The target was a sigma factor from Alistipes megaguti.

Target sequence: MYCPPPGFEEIYAKYKSYFVRIAMSYVWDRMAAEDIVTDSFVVFWTNRHDLDQRNIPTYIYTVIVRKCRNWLRDRVQHQRAHDTLQQTELRILEDS

Starting minibinder: MSEELGFTEEEKEEAAELLLKIRVTMIEQIIKKNPGDPAKIGELSRKVTAEIFETMERIFKAQ

In silico complex, binder last:
Amino acid sequence: MYCPPPGFEEIYAKYKSYFVRIAMSYVWDRMAAEDIVTDSFVVFWTNRHDLDQRNIPTYIYTVIVRKCRNWLRDRVQHQRAHDTLQQTELRILEDS
Amino acid sequence: MSEELGFTEEEKEEAAELLLKIRVTMIEQIIKKNPGDPAKIGELSRKVTAEIFETMERIFKAQ
């Protein structure tokens, strides 16, 4: 078709701001949050043909949270020992 | 100052509805990926629930 379906555009426009607010709750940096959300939609767009439509918001949320935690890890990489908690959570998700 | 403009009551309810839908979908995937393992389904579902509610608290009435 000549344009994206209206449902797609409505979901993007309606929920993008909520995803930015969710990202901000992790990173406390509006520009970083907006970049993370944009990158997460690109990841979704790249993989959209492999996704069940019911999973789209959940997929984007999961990518956002992962990118937020990676962003925080890069900040904390400055000689802090916070890696243990993050490794535990990632291992649980990976073992699923 | 600029953060005070972000959340109306309608936006808070819409964010909560979104997060609760996400929680349901995550639990469905946990069940699907762990057939016949109710202990693991319970453990992972509790972790997802805790994370979603923590996110709600951060964006809901933290400010």

All structures and binding outcomes described here came from computation, and none from experiment.

## Round 1: T55I

Carrying T55I, the binder was predicted to attach more firmly, and this variant became the incumbent. Thr55, in the binder's second helix, had packed against target Ile22. Isoleucine also reached target Tyr26 and Tyr61, suggesting that a larger, nonpolar side chain suited this hydrophobic patch. Elsewhere, binder Glu51 gained a hydrogen bond to target Tyr26, while binder Glu28 lost its salt bridge to target Arg54.

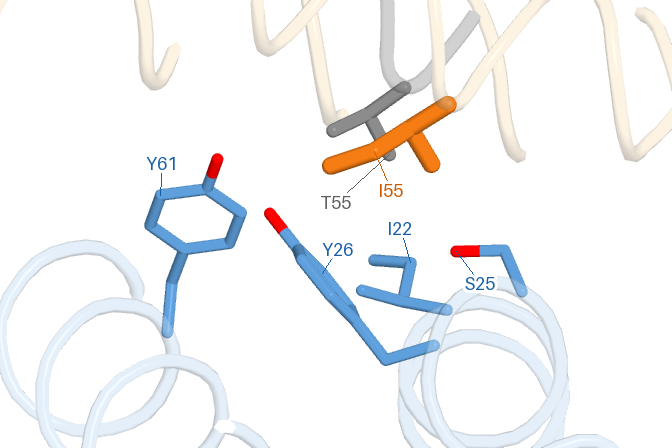
T55I beside target Ile22, Ser25, Tyr26 and Tyr61, with the old side chain in gray, the new in orange and target residues in blue. Only one of the repeated predictions is pictured each time, with dashes for its possible hydrogen bonds; the discussion ignores those that don't recur across predictions.

## Round 2: E51L and I59F

The computed binding call for E51L with I59F was a large loss. In the second helix, binder Glu51 had formed a salt bridge with target Arg69 and a hydrogen bond with target Tyr26, neither of which leucine can make. Binder Ile59 had rested against target Arg21. No reliable pose emerged, and either substitution could have been responsible.

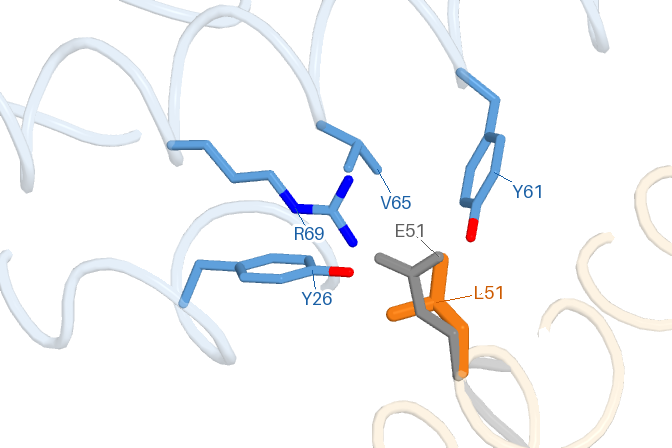
E51L overlaid on the earlier pose, near target Tyr26, Tyr61, Val65 and Arg69.

## Round 3: A15V and L19I

A15V and L19I were examined together, and predicted binding was greatly diminished. In the binder's first helix, Ala15 had touched target Tyr18, and Leu19 had packed against target Ile22 and Tyr61. Both replacements branch near the backbone, which might have disturbed the helix or its fit, but the complex was too uncertain to tell.

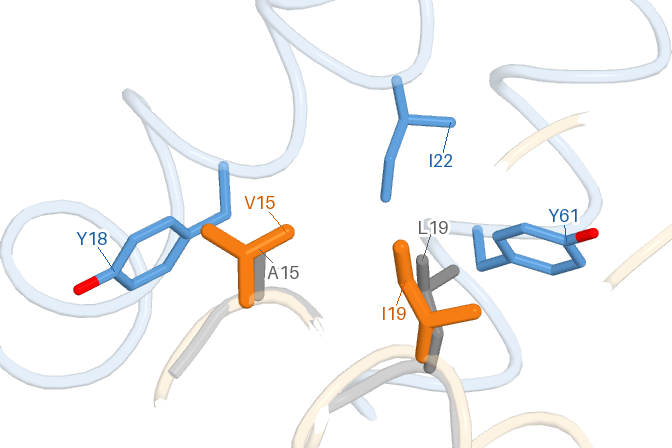
A15V and L19I overlaid on the earlier pose, near target Tyr18, Ile22 and Tyr61.

## Round 4: F7L

Scoring placed F7L below the incumbent in predicted binding, with no dependable pose. Phe7, in a binder loop, had lain against target Arg21. A flat aromatic ring can stack on arginine, and leucine probably offered a poorer surface.

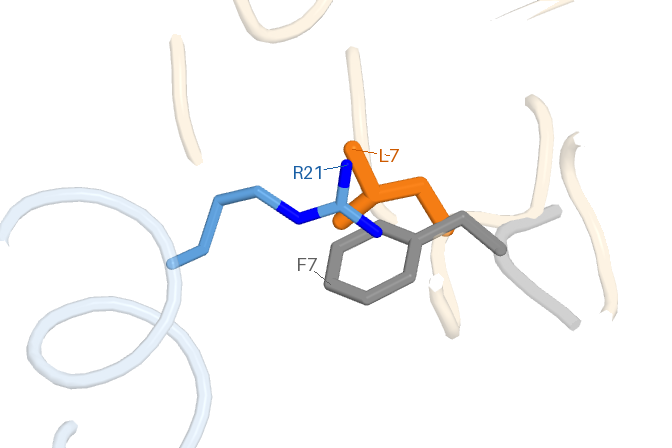
F7L overlaid on the earlier pose, near target Arg21.

## Round 5: F7Y and I22H

For the variant with F7Y and I22H, predicted affinity decreased sharply, and its placement was uncertain. Tyrosine preserved the ring at binder position 7. Histidine put a polar group where binder Ile22, in the first helix, had packed against target Thr58 and Tyr61, a plausible but unisolated cause.

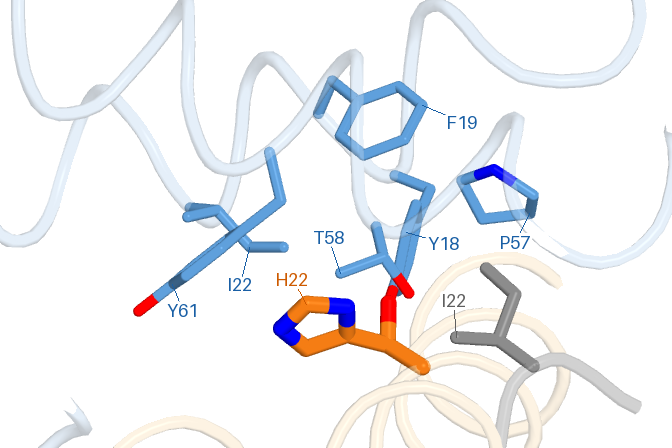
I22H with target Tyr18, Phe19, Ile22, Pro57, Thr58 and Tyr61.

## Round 6: M26Y and E51N

With M26Y and E51N, the binder was expected to attach far less firmly. Binder Met26, in the first helix, had packed against target Tyr61, where a rigid ring may have fitted poorly. Asparagine also removed the charge that paired with target Arg69. No credible new contacts could be assigned.

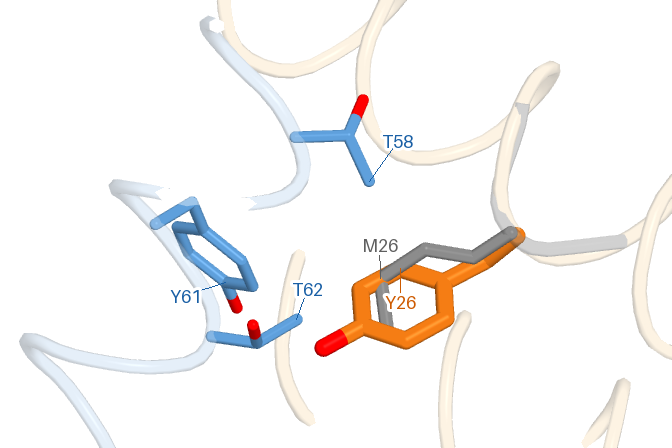
M26Y overlaid on the earlier pose, near target Thr58, Tyr61 and Thr62.

## Round 7: F7H and R58N

The prediction for F7H with R58N was a large loss of binding, without a trustworthy pose. Binder Arg58, in the second helix, had hydrogen-bonded to the backbone of target Ser25, possibly beyond asparagine's reach. Histidine also offered target Arg21 a smaller, more polar ring.

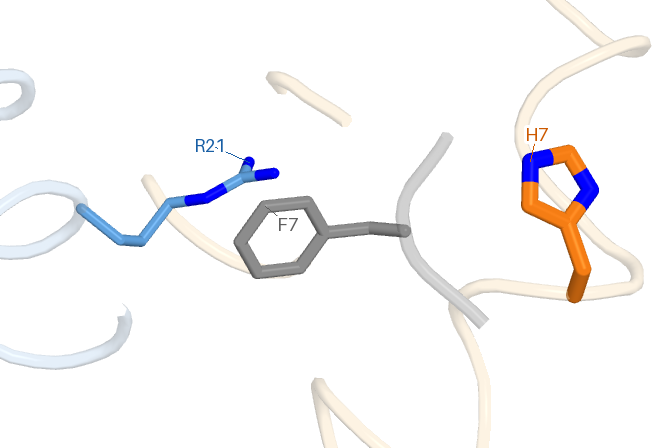
F7H overlaid on the earlier pose, near target Arg21.

## Round 8: E11Y and L18I

E11Y was tested with L18I, and modelled binding was diminished. In the binder's first helix, Glu11 had only grazed target Tyr18, whereas Leu18 had packed against target Tyr15, Tyr18 and Phe19. Isoleucine may have matched this aromatic cluster less well, although the uncertain pose left the cause open.

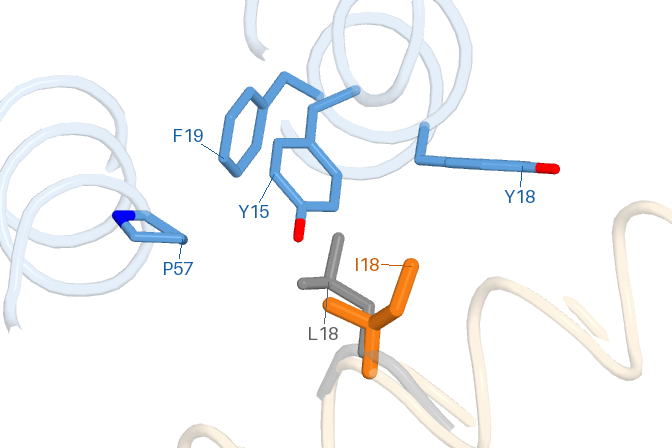
L18I overlaid on the earlier pose, near target Tyr15, Tyr18, Phe19 and Pro57.

## Round 9: E51T

E51T scored far below the incumbent in predicted binding. Changing binder Glu51 alone was enough to leave the complex without a convincing pose. Short, neutral threonine presumably could not replace the carboxylate's interactions with target Arg69 and Tyr26.

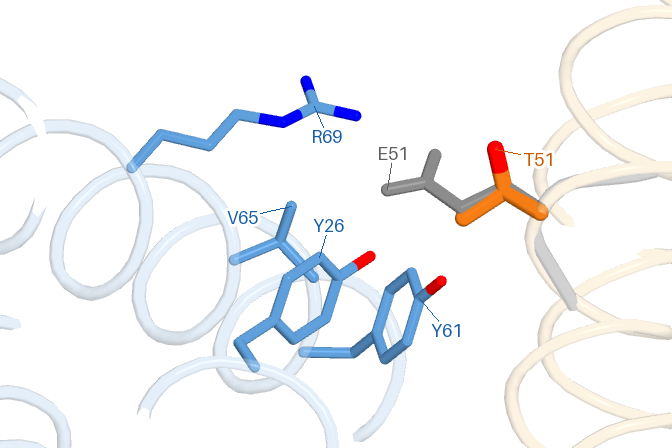
E51T overlaid on the earlier pose, near target Tyr26, Tyr61, Val65 and Arg69.

## Round 10: T25I and E51N

In the variant combining T25I and E51N, predicted affinity decreased. Binder Thr25, in the first helix, had touched target Thr58, and the charge facing target Arg69 was again removed. The decline was smaller than in round 6, but with no reliable pose, contacts could not explain the difference.

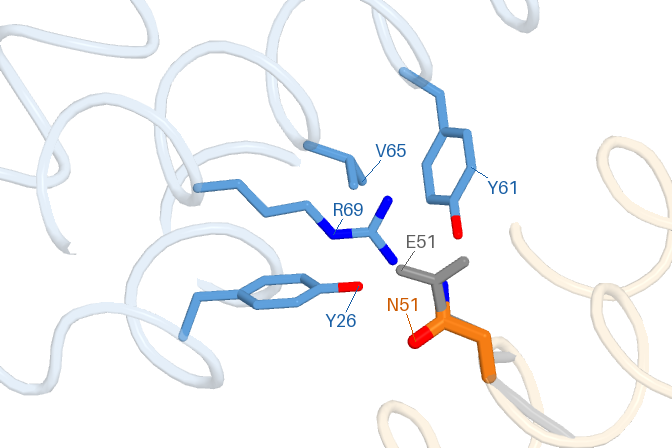
E51N overlaid on the earlier pose, near target Tyr26, Tyr61, Val65 and Arg69.

## Round 11: A15T and M56I

Carrying A15T and M56I, the binder was predicted to attach much more firmly, and both substitutions entered the incumbent. Where binder Ala15 had touched target Tyr18, threonine hydrogen-bonded to target Arg21 and packed against it and target Ile22. Binder Glu11 also gained a salt bridge to that arginine. Position 56, in the binder's second helix, made no stable target contact before or after. The new polar contacts offered a likely explanation, although neither substitution was tested alone.

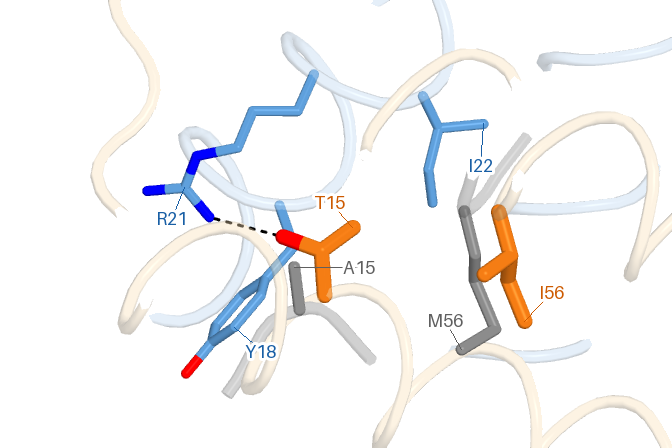
A15T and M56I, with target Tyr18, Arg21 and Ile22.

## Round 12: F7L and T15V

The computed call for F7L with T15V was a large loss of binding, with the pose unresolved. Valine resembles binder Thr15 in shape but lacks the hydroxyl that bonded to target Arg21. F7L had already been unfavorable alone, so the hydroxyl's contribution remained uncertain.

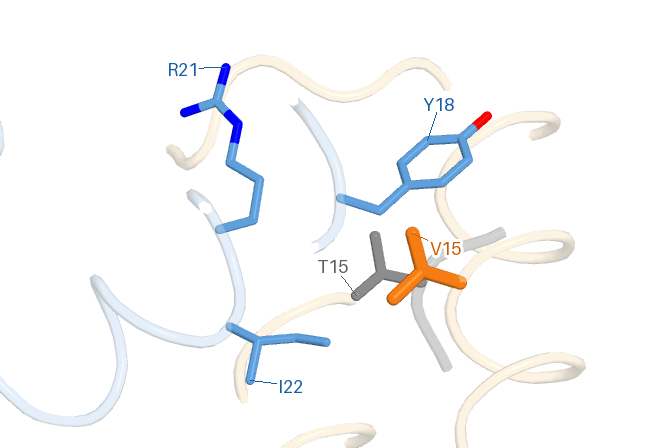
T15V with target Tyr18, Arg21 and Ile22.

## Round 13: E11D

When E11D was examined, predicted binding was essentially unaffected, and the incumbent was retained. Binder Asp11 kept glutamate's packing and salt bridge with target Arg21, suggesting that either acidic side chain could reach it.

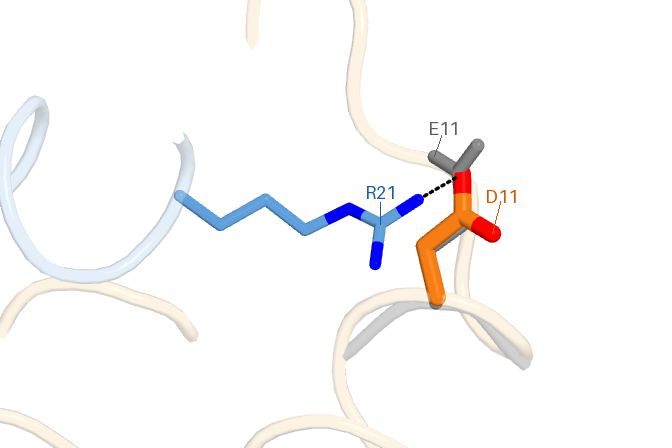
E11D near target Arg21, with the old binder overlaid on the new pose.

## Round 14: F7L and T15L

Scoring put F7L with T15L far below the incumbent in predicted binding. As in round 12, the binder lost both the ring and the hydroxyl that had engaged target Arg21, and no dependable pose was found. A larger nonpolar residue at position 15 did not compensate.

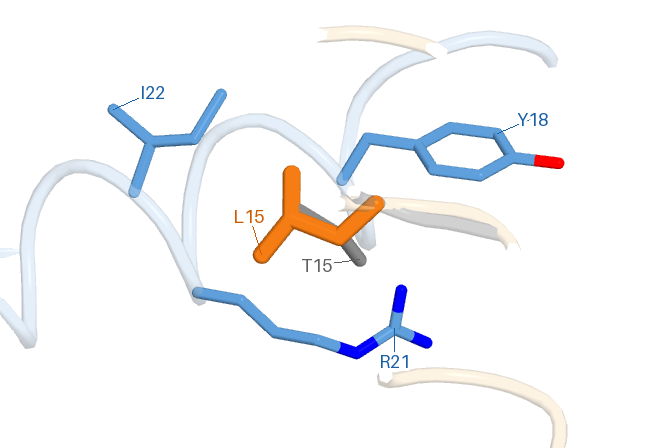
T15L overlaid on the earlier pose, near target Tyr18, Arg21 and Ile22.

## Round 15: F7I and L19F

For the F7I and L19F variant, predicted affinity fell steeply. Isoleucine removed the ring beside target Arg21, while phenylalanine may have crowded the space that binder Leu19 had filled against target Ile22 and Tyr61. The variant could not be placed reliably, and the two effects were not separated.

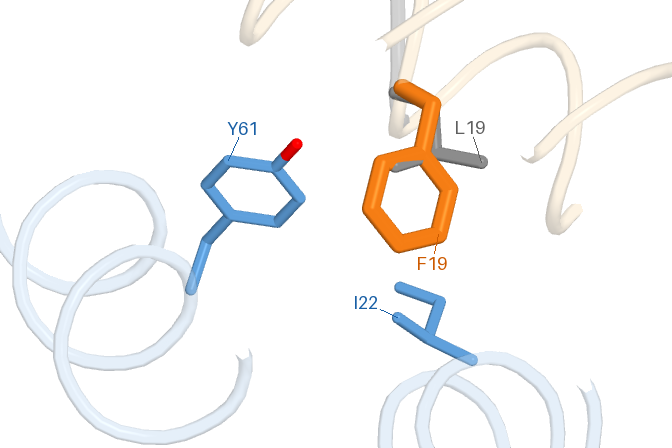
L19F overlaid on the earlier pose, near target Ile22 and Tyr61.

## Round 16: E51A

With E51A, the binder was expected to attach far less firmly, and its pose was again uncertain. Alanine could not maintain binder Glu51's salt bridge to target Arg69. Together with E51T, this pointed to a need for the acidic side chain.

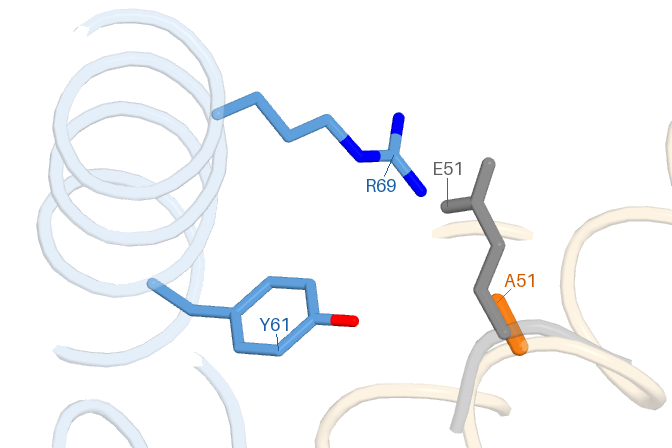
E51A overlaid on the earlier pose, near target Tyr61 and Arg69.

## Round 17: E11K and L18F

The predicted binding call for E11K with L18F was little change, so neither was adopted. Binder Leu18 had packed against target Tyr15 and Tyr18, and phenylalanine extended this to target Phe19, Ile22 and Pro57. Binder Lys11, however, replaced a salt bridge with a like charge beside target Arg21. The two effects may have cancelled.

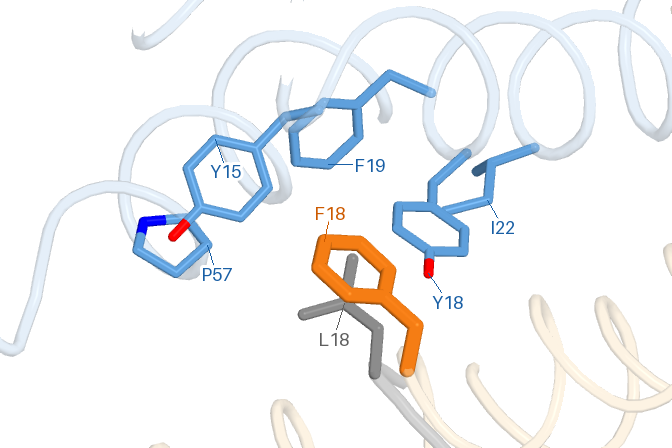
L18F with target Tyr15, Tyr18, Phe19, Ile22 and Pro57.

## Round 18: M26A and I56M

M26A and I56M were examined together and left modelled binding about the same, so the incumbent stood. Binder Met26 had packed against target Thr58 and Tyr61, whereas alanine only brushed Thr58. The restored binder Met56 had no stable target contact. New contacts elsewhere, including binder Ala62 against target Trp28, may have offset the lost packing.

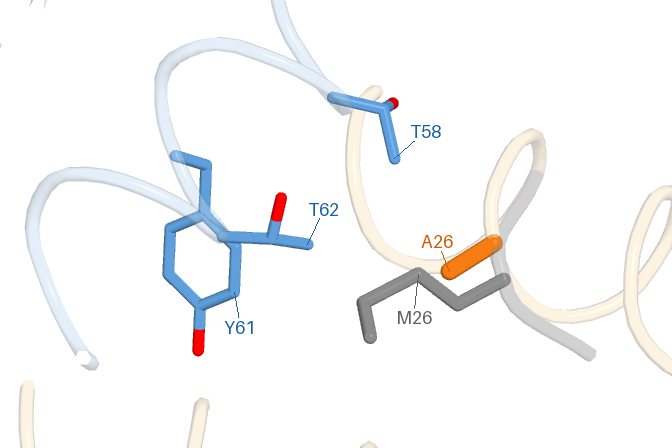
M26A with target Thr58, Tyr61 and Thr62.

## Round 19: L18F and M26L

L18F with M26L scored above the incumbent in predicted binding, and both were kept. Binder Phe18 made the same broad contacts as in round 17, this time with Glu11 still paired to target Arg21. Binder Leu26 preserved methionine's packing against target Thr58 and Tyr61, and binder Glu51 gained a hydrogen bond to that tyrosine. The ring's wider coverage plausibly helped, but its effect was not isolated.

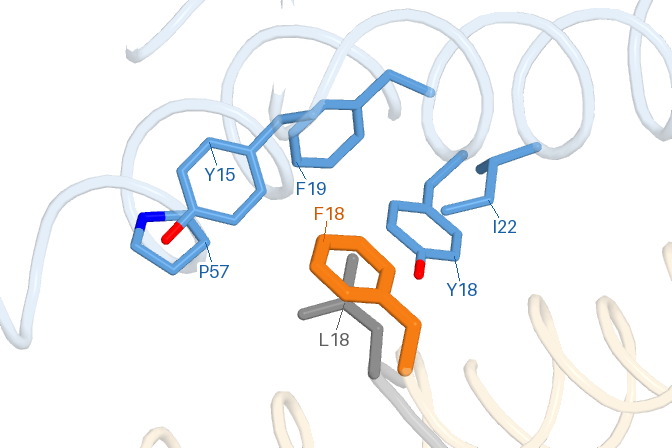
L18F beside target Tyr15, Tyr18, Phe19, Ile22 and Pro57.

## The resulting design

The best design overall came from round 19 and carried A15T, L18F, M26L, T55I and M56I. Its interface was modelled with confidence, and its predicted binding was far better than that of the starting design.

Final sequence: MSEELGFTEEEKEETAEFLLKIRVTLIEQIIKKNPGDPAKIGELSRKVTAEIFEIIERIFKAQ

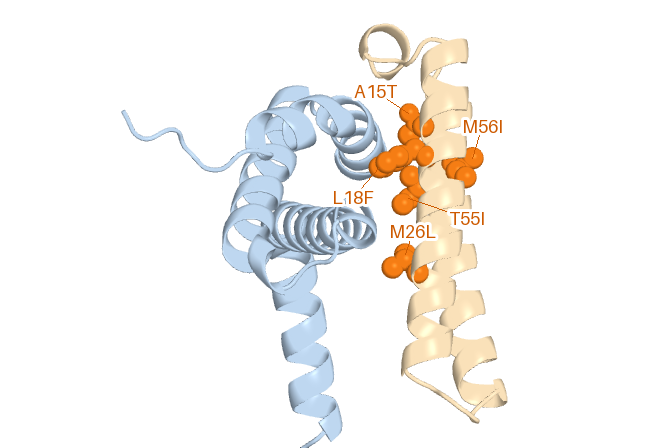
The whole final complex, with the target in pale blue, the binder in pale orange and side chains differing from the start as orange spheres.

## What the predictions favored

The predictions favored nonpolar coverage of the target's helical face around Phe19, Ile22 and Tyr61. The binder supplied it with a phenylalanine at position 18, leucine at 19, and isoleucines at 22 and 55. Position 26 accepted methionine or leucine, and even alanine in one pairing.

Polar contacts flanked this core. Target Arg69 was best served by glutamate at binder position 51. Target Arg21 was best served by phenylalanine at binder position 7, threonine at 15 and either acidic residue at 11. Binder Arg58 anchored to the backbone of target Ser25.

The clearest changes to avoid were replacing binder Glu51 with a neutral residue and Phe7 with leucine. Histidine at binder position 22, tyrosine at 26, asparagine at 58, isoleucine at 18, isoleucine or phenylalanine at 19, and valine or leucine at 15 also accompanied predicted losses, but only in paired substitutions, so the evidence against each was weaker.